# A Helical Minibinder on the Ribonuclease VapC

The surface that the binder covered on its target, the ribonuclease VapC from Verrucomicrobiota, was formed mostly by helices and the loops beside them. It combined a patch of leucines and a tryptophan with a border of polar and charged side chains. The 63-residue binder laid its first helix along this surface, with its second helix alongside.

Target sequence: MILDTNALSALCAHDAAILQQLRRPETAQPWLCFVCLGEYRNGLLNSTRSEQPLATLEQLCSAWGTLHSDDVTVTHYAEIAHQLRVSGRPIPTNDIWIAALARQHAMPILSRDRHFDFVEGIRRLEW

Starting binder: MLSPEEQYKLILVLSKLTQALNDLEEMMKDGNDSEVIKEIYEIVKKIYKELKEFQKEQKELRQ

The predicted pose of the binder on its target:
């Protein structure tokens, strides 16, 4: 399952709700992606206490790995962006990239953002 | 193989060990070159390395 930025932030904050999701027996292997890392690191630039969250982030990346874009991702991005445009259901560009990775790798997205429900061919897991 | 929850708990342990190593390094920079502090630093560093190797082995088993 691919984490969105809010799920990543919740893990770095030791949130009880996301920990409860990880305890479920059927929980898929977690993955990070370049989008959520970029957004999370950008958010930390406004923080005066970033050493511990960065240390936790480094350990998360080491343990779970990071999905990056490639030519296949670009194809999924274009198809999803087109589908959302013609259906009149625009979502933020960064969410389209996350959805493209999810579709490419046949992984659900762990997210509270209902925008992902507009994307065909992916599944969203709440936490 | 570790579950996602167990992987997360190990991530937290490793993150705390990183913080402990950073704090020990700062103590040594402040001119505290006590032999005891240096020995503690090397022990914590060894624990960190062994846990990182265990994490790496678990990651390889998932692939």
């Amino acid at each position: 399952m691919i984490l969105d930025t809010n799920a990543l932030s919740a893990l770095c904050a030791h949130d009880a709700a996301i920990l409860q999701q990880l305890r479920r027996p059927e929980t898929a292997q977690p993955w990070l992606c370049f989008v959520c890392l970029g957004e999370y690191r950008n958010g930390l630039l406004n923080s005066t206490r970033s050493e511990q969250p960065l240390a936790t982030l480094e350990q998360l990346c080491s343990a779970w790995g990071t999905l990056h874009s490639d030519d296949v991702t670009v194809t999924h991005y274009a198809e999803i962006a087109h589908q959302l445009r013609v259906s009149g259901r625009p979502i933020p560009t960064n969410d389209i990239w996350i959805a493209a990775l999810a579709r490419q790798h046949a992984m659900p997205i762990l997210s509270r953002d209902r925008h992902f429900d507009f994307v065909e061919g992916i599944r969203r897991l709440e936490w | 193989m570790l579950s996602p929850e167990e992987q997360y708990k190990l991530i937290l342990v490793l993150s705390k060990l990183t913080q402990a190593l950073n704090d020990l390094e700062e103590m040594m920079k402040d001119g505290n070159d006590s032999e005891v502090i240096k020995e503690i630093y090397e022990i914590v560093k060894k624990i960190y390395k062994e846990l990182k190797e265990f994490q790496k082995e678990q990651k390889e088993l998932r692939q």

All structures and outcomes here came from a computational model, and remain plausible predictions that no experiment has checked. Each round mutated the template, meaning the best binder so far, and was compared against it.

## The near end of the first helix

Round 1 combined P4E and R62Y. Binder Pro4 had rested on target Thr27 and Pro30, while binder Arg62 had hydrogen-bonded to target Gln29 and the backbone of Ala63. Predicted binding was far weaker, and the pair was dropped. The model could not place the variant reliably, so neither mutation could be singled out.

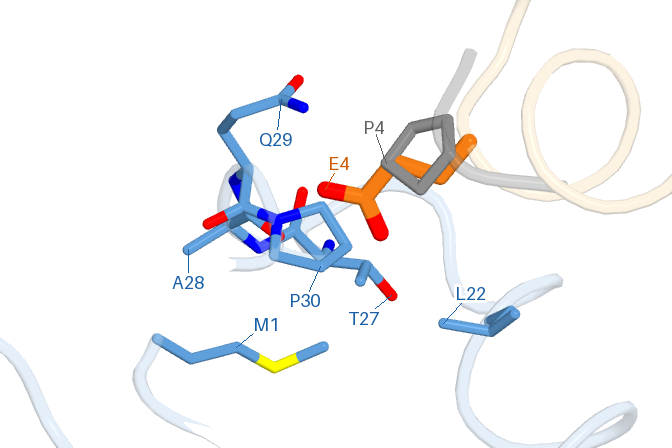
P4E laid onto the earlier design's pose near target Thr27 and Pro30, with the old side chain gray, the new one orange and target residues blue. Dashes in these pictures mark polar contacts in a single prediction; only those that persist from model to model count as bonds in the text.

Round 2 tried P4V, replacing the same proline against target Thr27 and Pro30. Predicted binding grew stronger, and this became the template. Valine kept those partners and also reached target Leu22, suggesting that a branched hydrocarbon fitted this nonpolar corner better, although binder Glu5 and Gln7 gave up some packing.

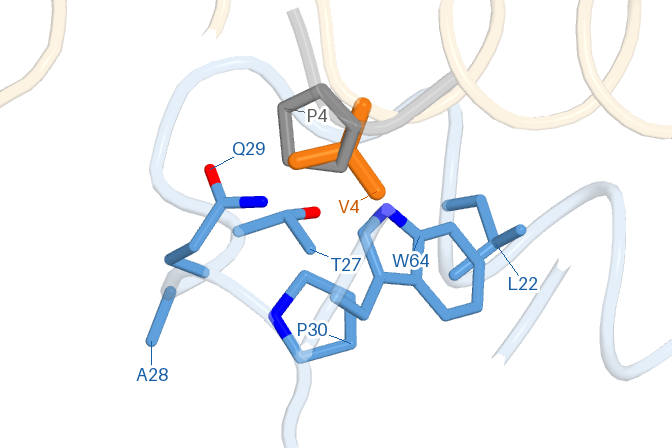
P4V with target Leu22, Thr27 and Pro30.

In round 3, I11F replaced an isoleucine that had nestled against target Gln59, Leu60, Ala63 and Trp64. The result was much weaker predicted binding, so isoleucine stayed. The ring met target Thr56, Gln59 and Leu60, but binder Leu14 lost its hold on target Gln59 and binder Ser15 lost a hydrogen bond to target Thr56. The extra bulk probably pushed the helices apart.

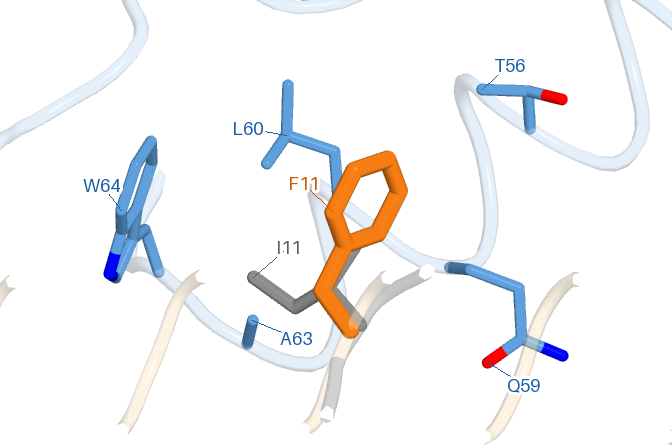
I11F among target Thr56, Gln59, Leu60, Ala63 and Trp64.

Round 4 made Y8K. The binder's tyrosine had lain among target Leu11, Leu19, Leu22 and Trp64, hydrogen-bonding to His14 and the backbone of Leu11. Predicted binding weakened sharply, and lysine was rejected. No dependable pose emerged, but trading a broad ring for a charge in a hydrophobic pocket was a likely cause.

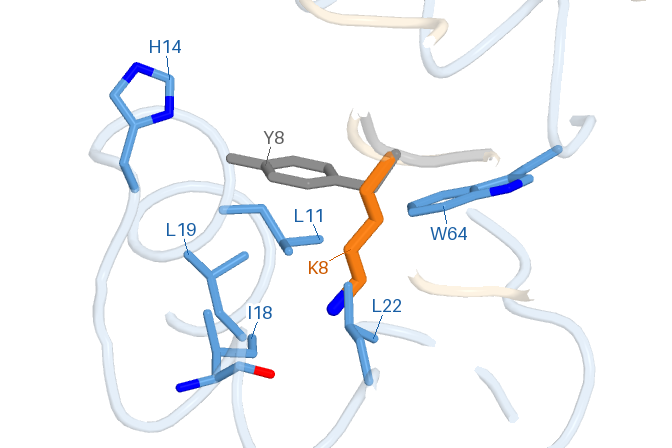
Y8K laid onto the earlier design's pose, near target Leu11, His14, Leu19, Leu22 and Trp64.

## Around the target's Gln59 and Trp64

Round 5 introduced Y48L in the second helix, where the tyrosine had hydrogen-bonded to target Gln59. With predicted binding weaker, the template was unchanged. Leucine made no lasting contact, and binder Lys52 also lost its hydrogen bonds to target Gln59 and Ser62. The tyrosine seemed to support a small polar network.

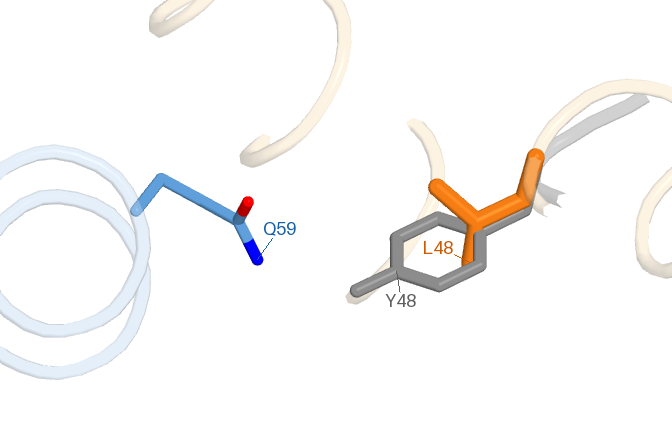
Y48L beside target Gln59.

Round 6 paired V4F with Y8M, altering the valine on target Leu22, Thr27 and Pro30 and the tyrosine in the target's leucine-lined pocket. This variant was set aside with far weaker predicted binding. Its pose was uncertain. Crowding at binder position 4 and the missing ring at position 8 were both possible explanations.

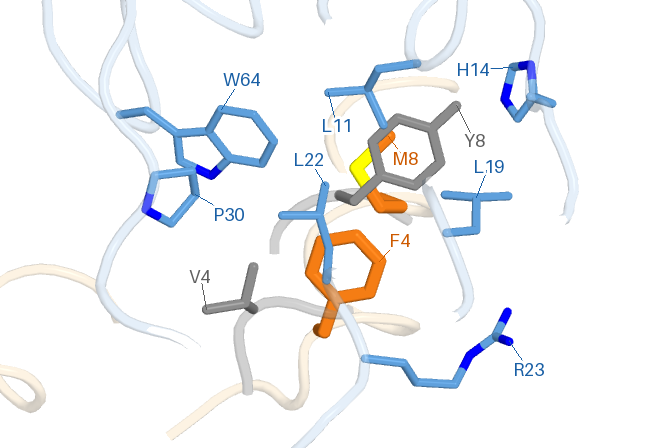
Y8M and V4F with target Leu11, Leu19, Leu22, Pro30 and Trp64.

Round 7 joined Q7M and Y8F. Binder Gln7 had hydrogen-bonded to target Gln29 and Trp64, next to the tyrosine's pocket. Predicted binding came out weaker, and neither mutation was kept. Phenylalanine stayed in the pocket without the tyrosine's hydrogen bonds, methionine only grazed target Trp64, and binder Arg62 let go of target Gln29. Lost polar contacts at either position might have mattered.

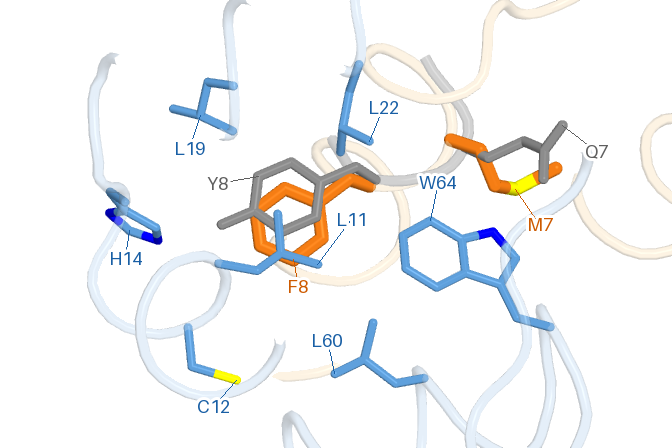
Y8F and Q7M with target Leu11, His14, Leu19, Leu60 and Trp64.

Round 8 applied I11A to the isoleucine against target Gln59, Leu60, Ala63 and Trp64. Stronger predicted binding made this the new template. Alanine touched only target Gln59 and Leu60, but binder Gln55 gained a hydrogen bond to the backbone of target Gln59 and packed against Ser62. Binder Glu5 regained target Leu22, while binder Arg62 lost its bond to target Gln29. Together with the phenylalanine result, this suggested a tight spot where a small side chain let both helices settle closer.

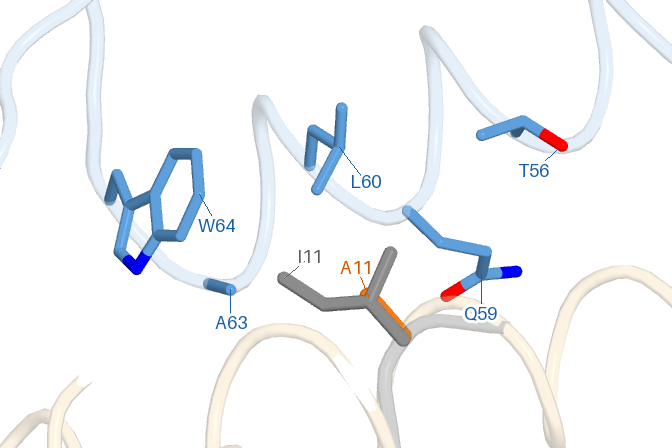
I11A with target Gln59, Leu60, Ala63 and Trp64.

Round 9 brought together V4P and T18N. The valine had contacted target Leu22, Thr27 and Pro30, and the threonine had just brushed target Gln59. Predicted binding turned weaker, so both were discarded. Proline again missed target Leu22, asparagine found no stable partner, and binder Ser15 stopped packing against target Thr56. Undoing round 2 could explain the loss, though the asparagine may have contributed.

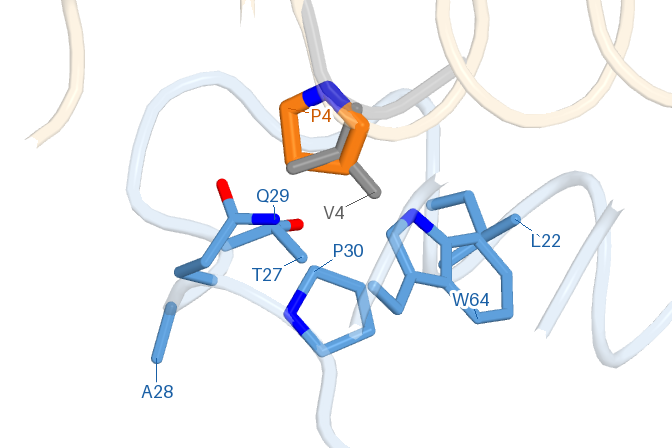
V4P with target Leu22, Thr27 and Pro30.

In round 10, S15G removed a binder side chain that had hydrogen-bonded to target Gln52 and Thr56 and lain against Ala55. The model predicted weaker binding, and serine remained. Glycine merely skimmed these residues, and new packing of binder Gln19 against target Glu51 and Gln52 did not compensate. The missing hydroxyl and glycine's poor helix propensity were both plausible costs.

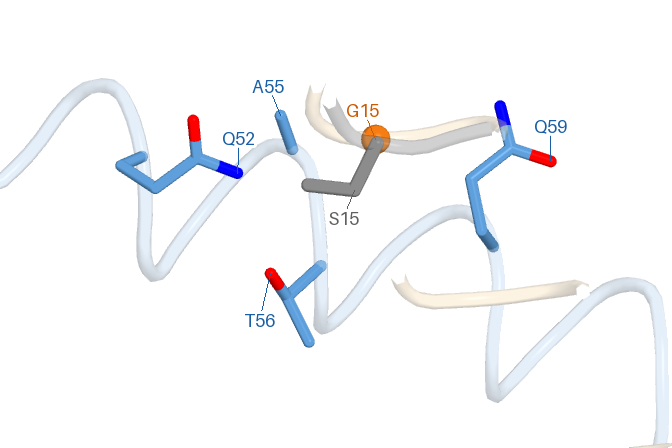
S15G opposite target Gln52, Ala55, Thr56 and Gln59.

## The target's leucine pocket and its rim

Round 11 made E5D, shortening a glutamate that had touched target Leu22 and formed a salt bridge with Arg23. Predicted binding was essentially unchanged, and the template stood. Aspartate still touched target Arg23 but without the bridge, while binder Asn22 gained a hydrogen bond to target Glu51. The bridge itself appeared dispensable.

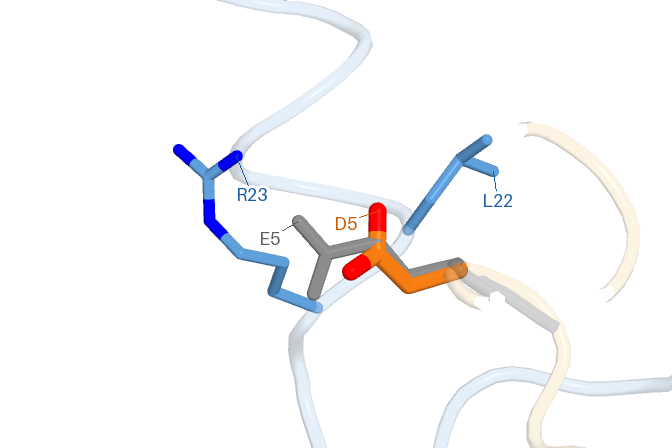
E5D near target Leu22 and Arg23.

Round 12 tested L12M, where the binder's leucine had leaned on target His14. It made no real difference to predicted binding and was not adopted. Methionine also reached target Thr56 and Leu60, and binder Tyr8 picked up target Leu60 as binder Ala11 lost it. The longer chain may simply have redistributed the packing.

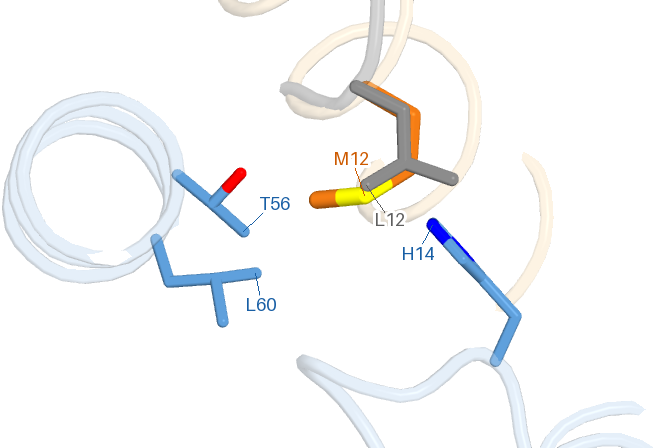
L12M with target His14, Thr56 and Leu60.

In round 13, E5R reversed the charge of the glutamate paired with target Arg23. Binding was predicted to be weaker, so glutamate was retained. The new arginine lay against target Arg23, bringing like charges together. Since aspartate had been tolerated, repulsion was a likelier reason than the lost bridge.

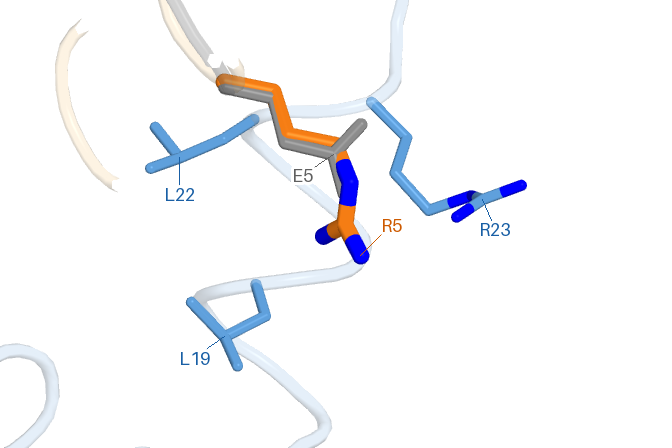
E5R near target Leu19, Leu22 and Arg23.

Round 14 tried Y8F alone, removing the hydroxyl that had bonded to target His14 and the backbone of Leu11. Predicted binding held level, and the template kept tyrosine. Phenylalanine preserved the pocket contacts and added packing on target His14 and Leu60, so the ring seemed to matter more than the hydroxyl. This also pointed to Q7M as the liability in round 7, although the template had since changed.

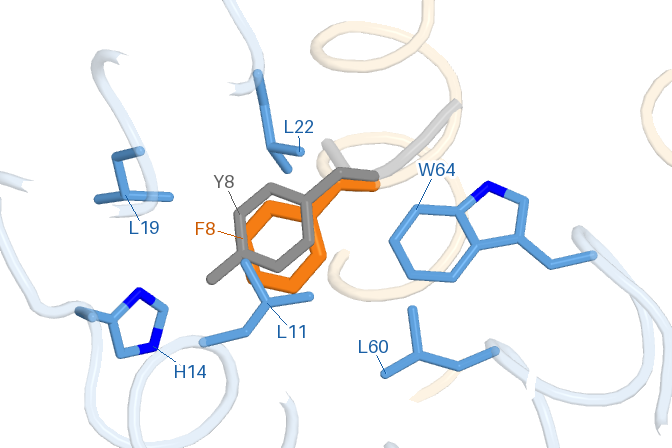
Y8F among target Leu11, His14, Leu19, Leu22, Leu60 and Trp64.

Round 15 made Q7K at the glutamine that had hydrogen-bonded to target Gln29 and Trp64. Predicted binding became far weaker, and the mutation was dropped. Lysine hardly engaged either residue, and binder Arg62 lost its bond to the backbone of target Ala63. Glutamine's amide can both accept and donate hydrogen bonds, a role that lysine, like methionine, probably could not fill.

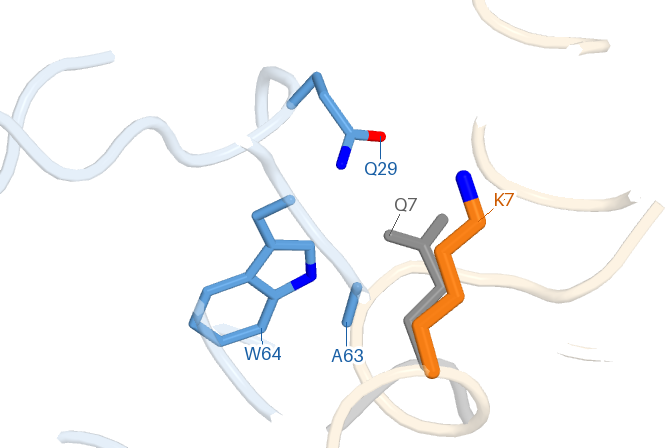
Q7K with target Gln29, Ala63 and Trp64.

## Along the binder's helices

Round 16 combined L12V and Q19V. The leucine had rested on target His14, and the glutamine had only lightly met target Glu51 and Gln52. The pair gave stronger predicted binding and entered the template. Binder Val12 kept target His14, while binder Val19 packed against target Glu51 and Gln52. Binder Thr18 now reached target Ala55, and binder Asn22 bonded to target Glu51. This end of the helix apparently sat closer, despite binder Ser15 losing a bond to the backbone of target Thr56 and binder Asp23 approaching the like-charged target Glu51. Neither valine could be credited separately.

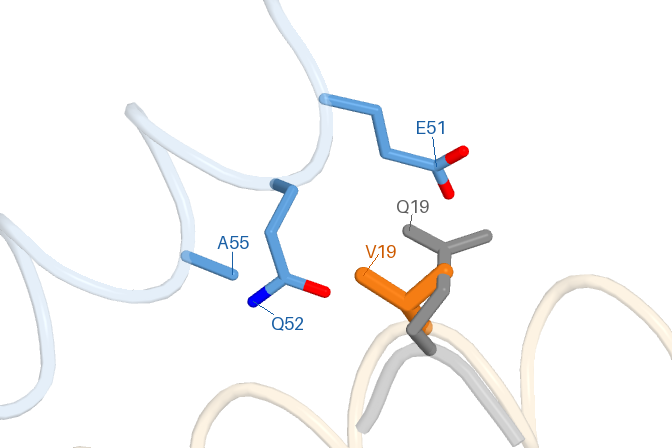
Q19V with target Glu51, Gln52 and Ala55.

In round 17, Y8V replaced the ring that had spanned target Leu11, Leu19, Leu22 and Trp64. Weaker predicted binding left tyrosine in place. Valine reached only target Leu11 and Trp64, so although hydrophobic, it was probably too small to fill the pocket.

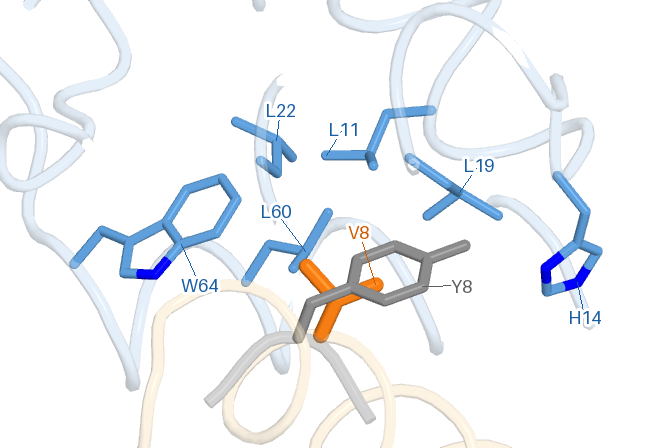
Y8V among target Leu11, Leu19, Leu22 and Trp64.

Round 18 introduced K9E at a binder lysine with no persistent target contact. Predicted binding stayed about the same, and the change was not kept. Glutamate likewise found no partner, as expected for a position outside the interface, though binder Gln55 slipped off target Ala63.

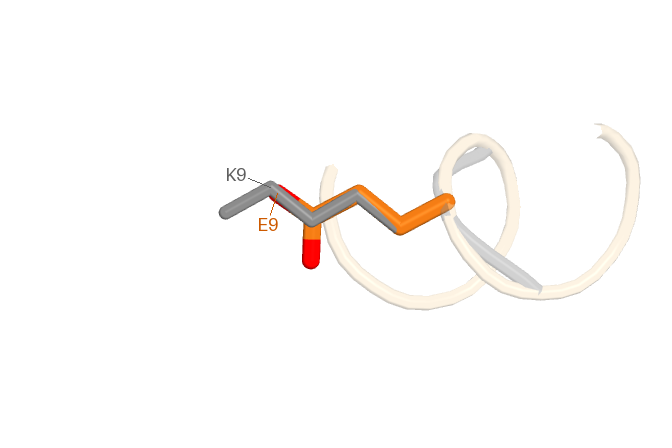
K9E, with no target residue close enough to be drawn.

Round 19 paired Y8F with E42S, changing the pocket tyrosine and a second-helix glutamate that had stood clear of the target. There was no appreciable shift in predicted binding, and the template remained. Phenylalanine again occupied the pocket and serine made no lasting contact, consistent with a ring being sufficient at binder position 8.

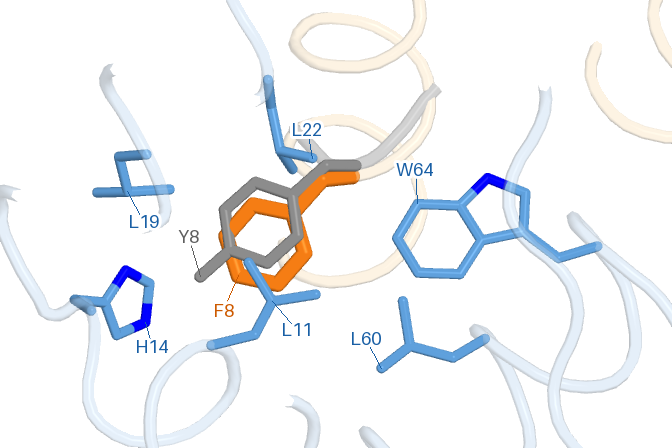
Y8F with target Leu11, His14, Leu19, Leu60 and Trp64.

## What the target favored

The best design came from round 16 and carried P4V, I11A, L12V and Q19V. Its predicted binding was far stronger than that of the starting binder, with a confidently modelled interface.

Final binder: MLSVEEQYKLAVVLSKLTVALNDLEEMMKDGNDSEVIKEIYEIVKKIYKELKEFQKEQKELRQ

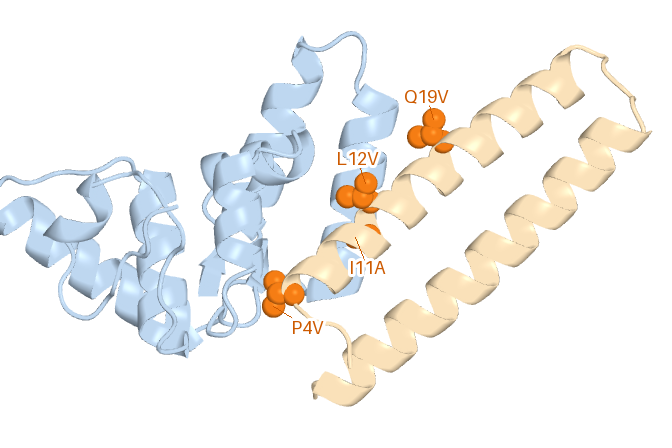
The whole final complex, with the target pale blue, the binder pale orange and side chains that differ from the start as orange spheres.

The predictions favored an aromatic ring, tyrosine or phenylalanine, at binder position 8 to fill the target's leucine and tryptophan pocket. Around it they preferred compact side chains: valine at position 4, alanine at 11, and valines at 12 and 19, supported only as a pair. They also favored keeping binder Gln7 against target Gln29 and Trp64, binder Ser15 against target Gln52 and Thr56, and binder Tyr48 against target Gln59. Either acidic residue suited binder position 5, opposite target Arg23. The binder changes they disfavored were bulk at position 11, a small or positively charged side chain at 8, positive charge at 5 or 7, and loss of the hydroxyl-bearing side chains at 15 and 48.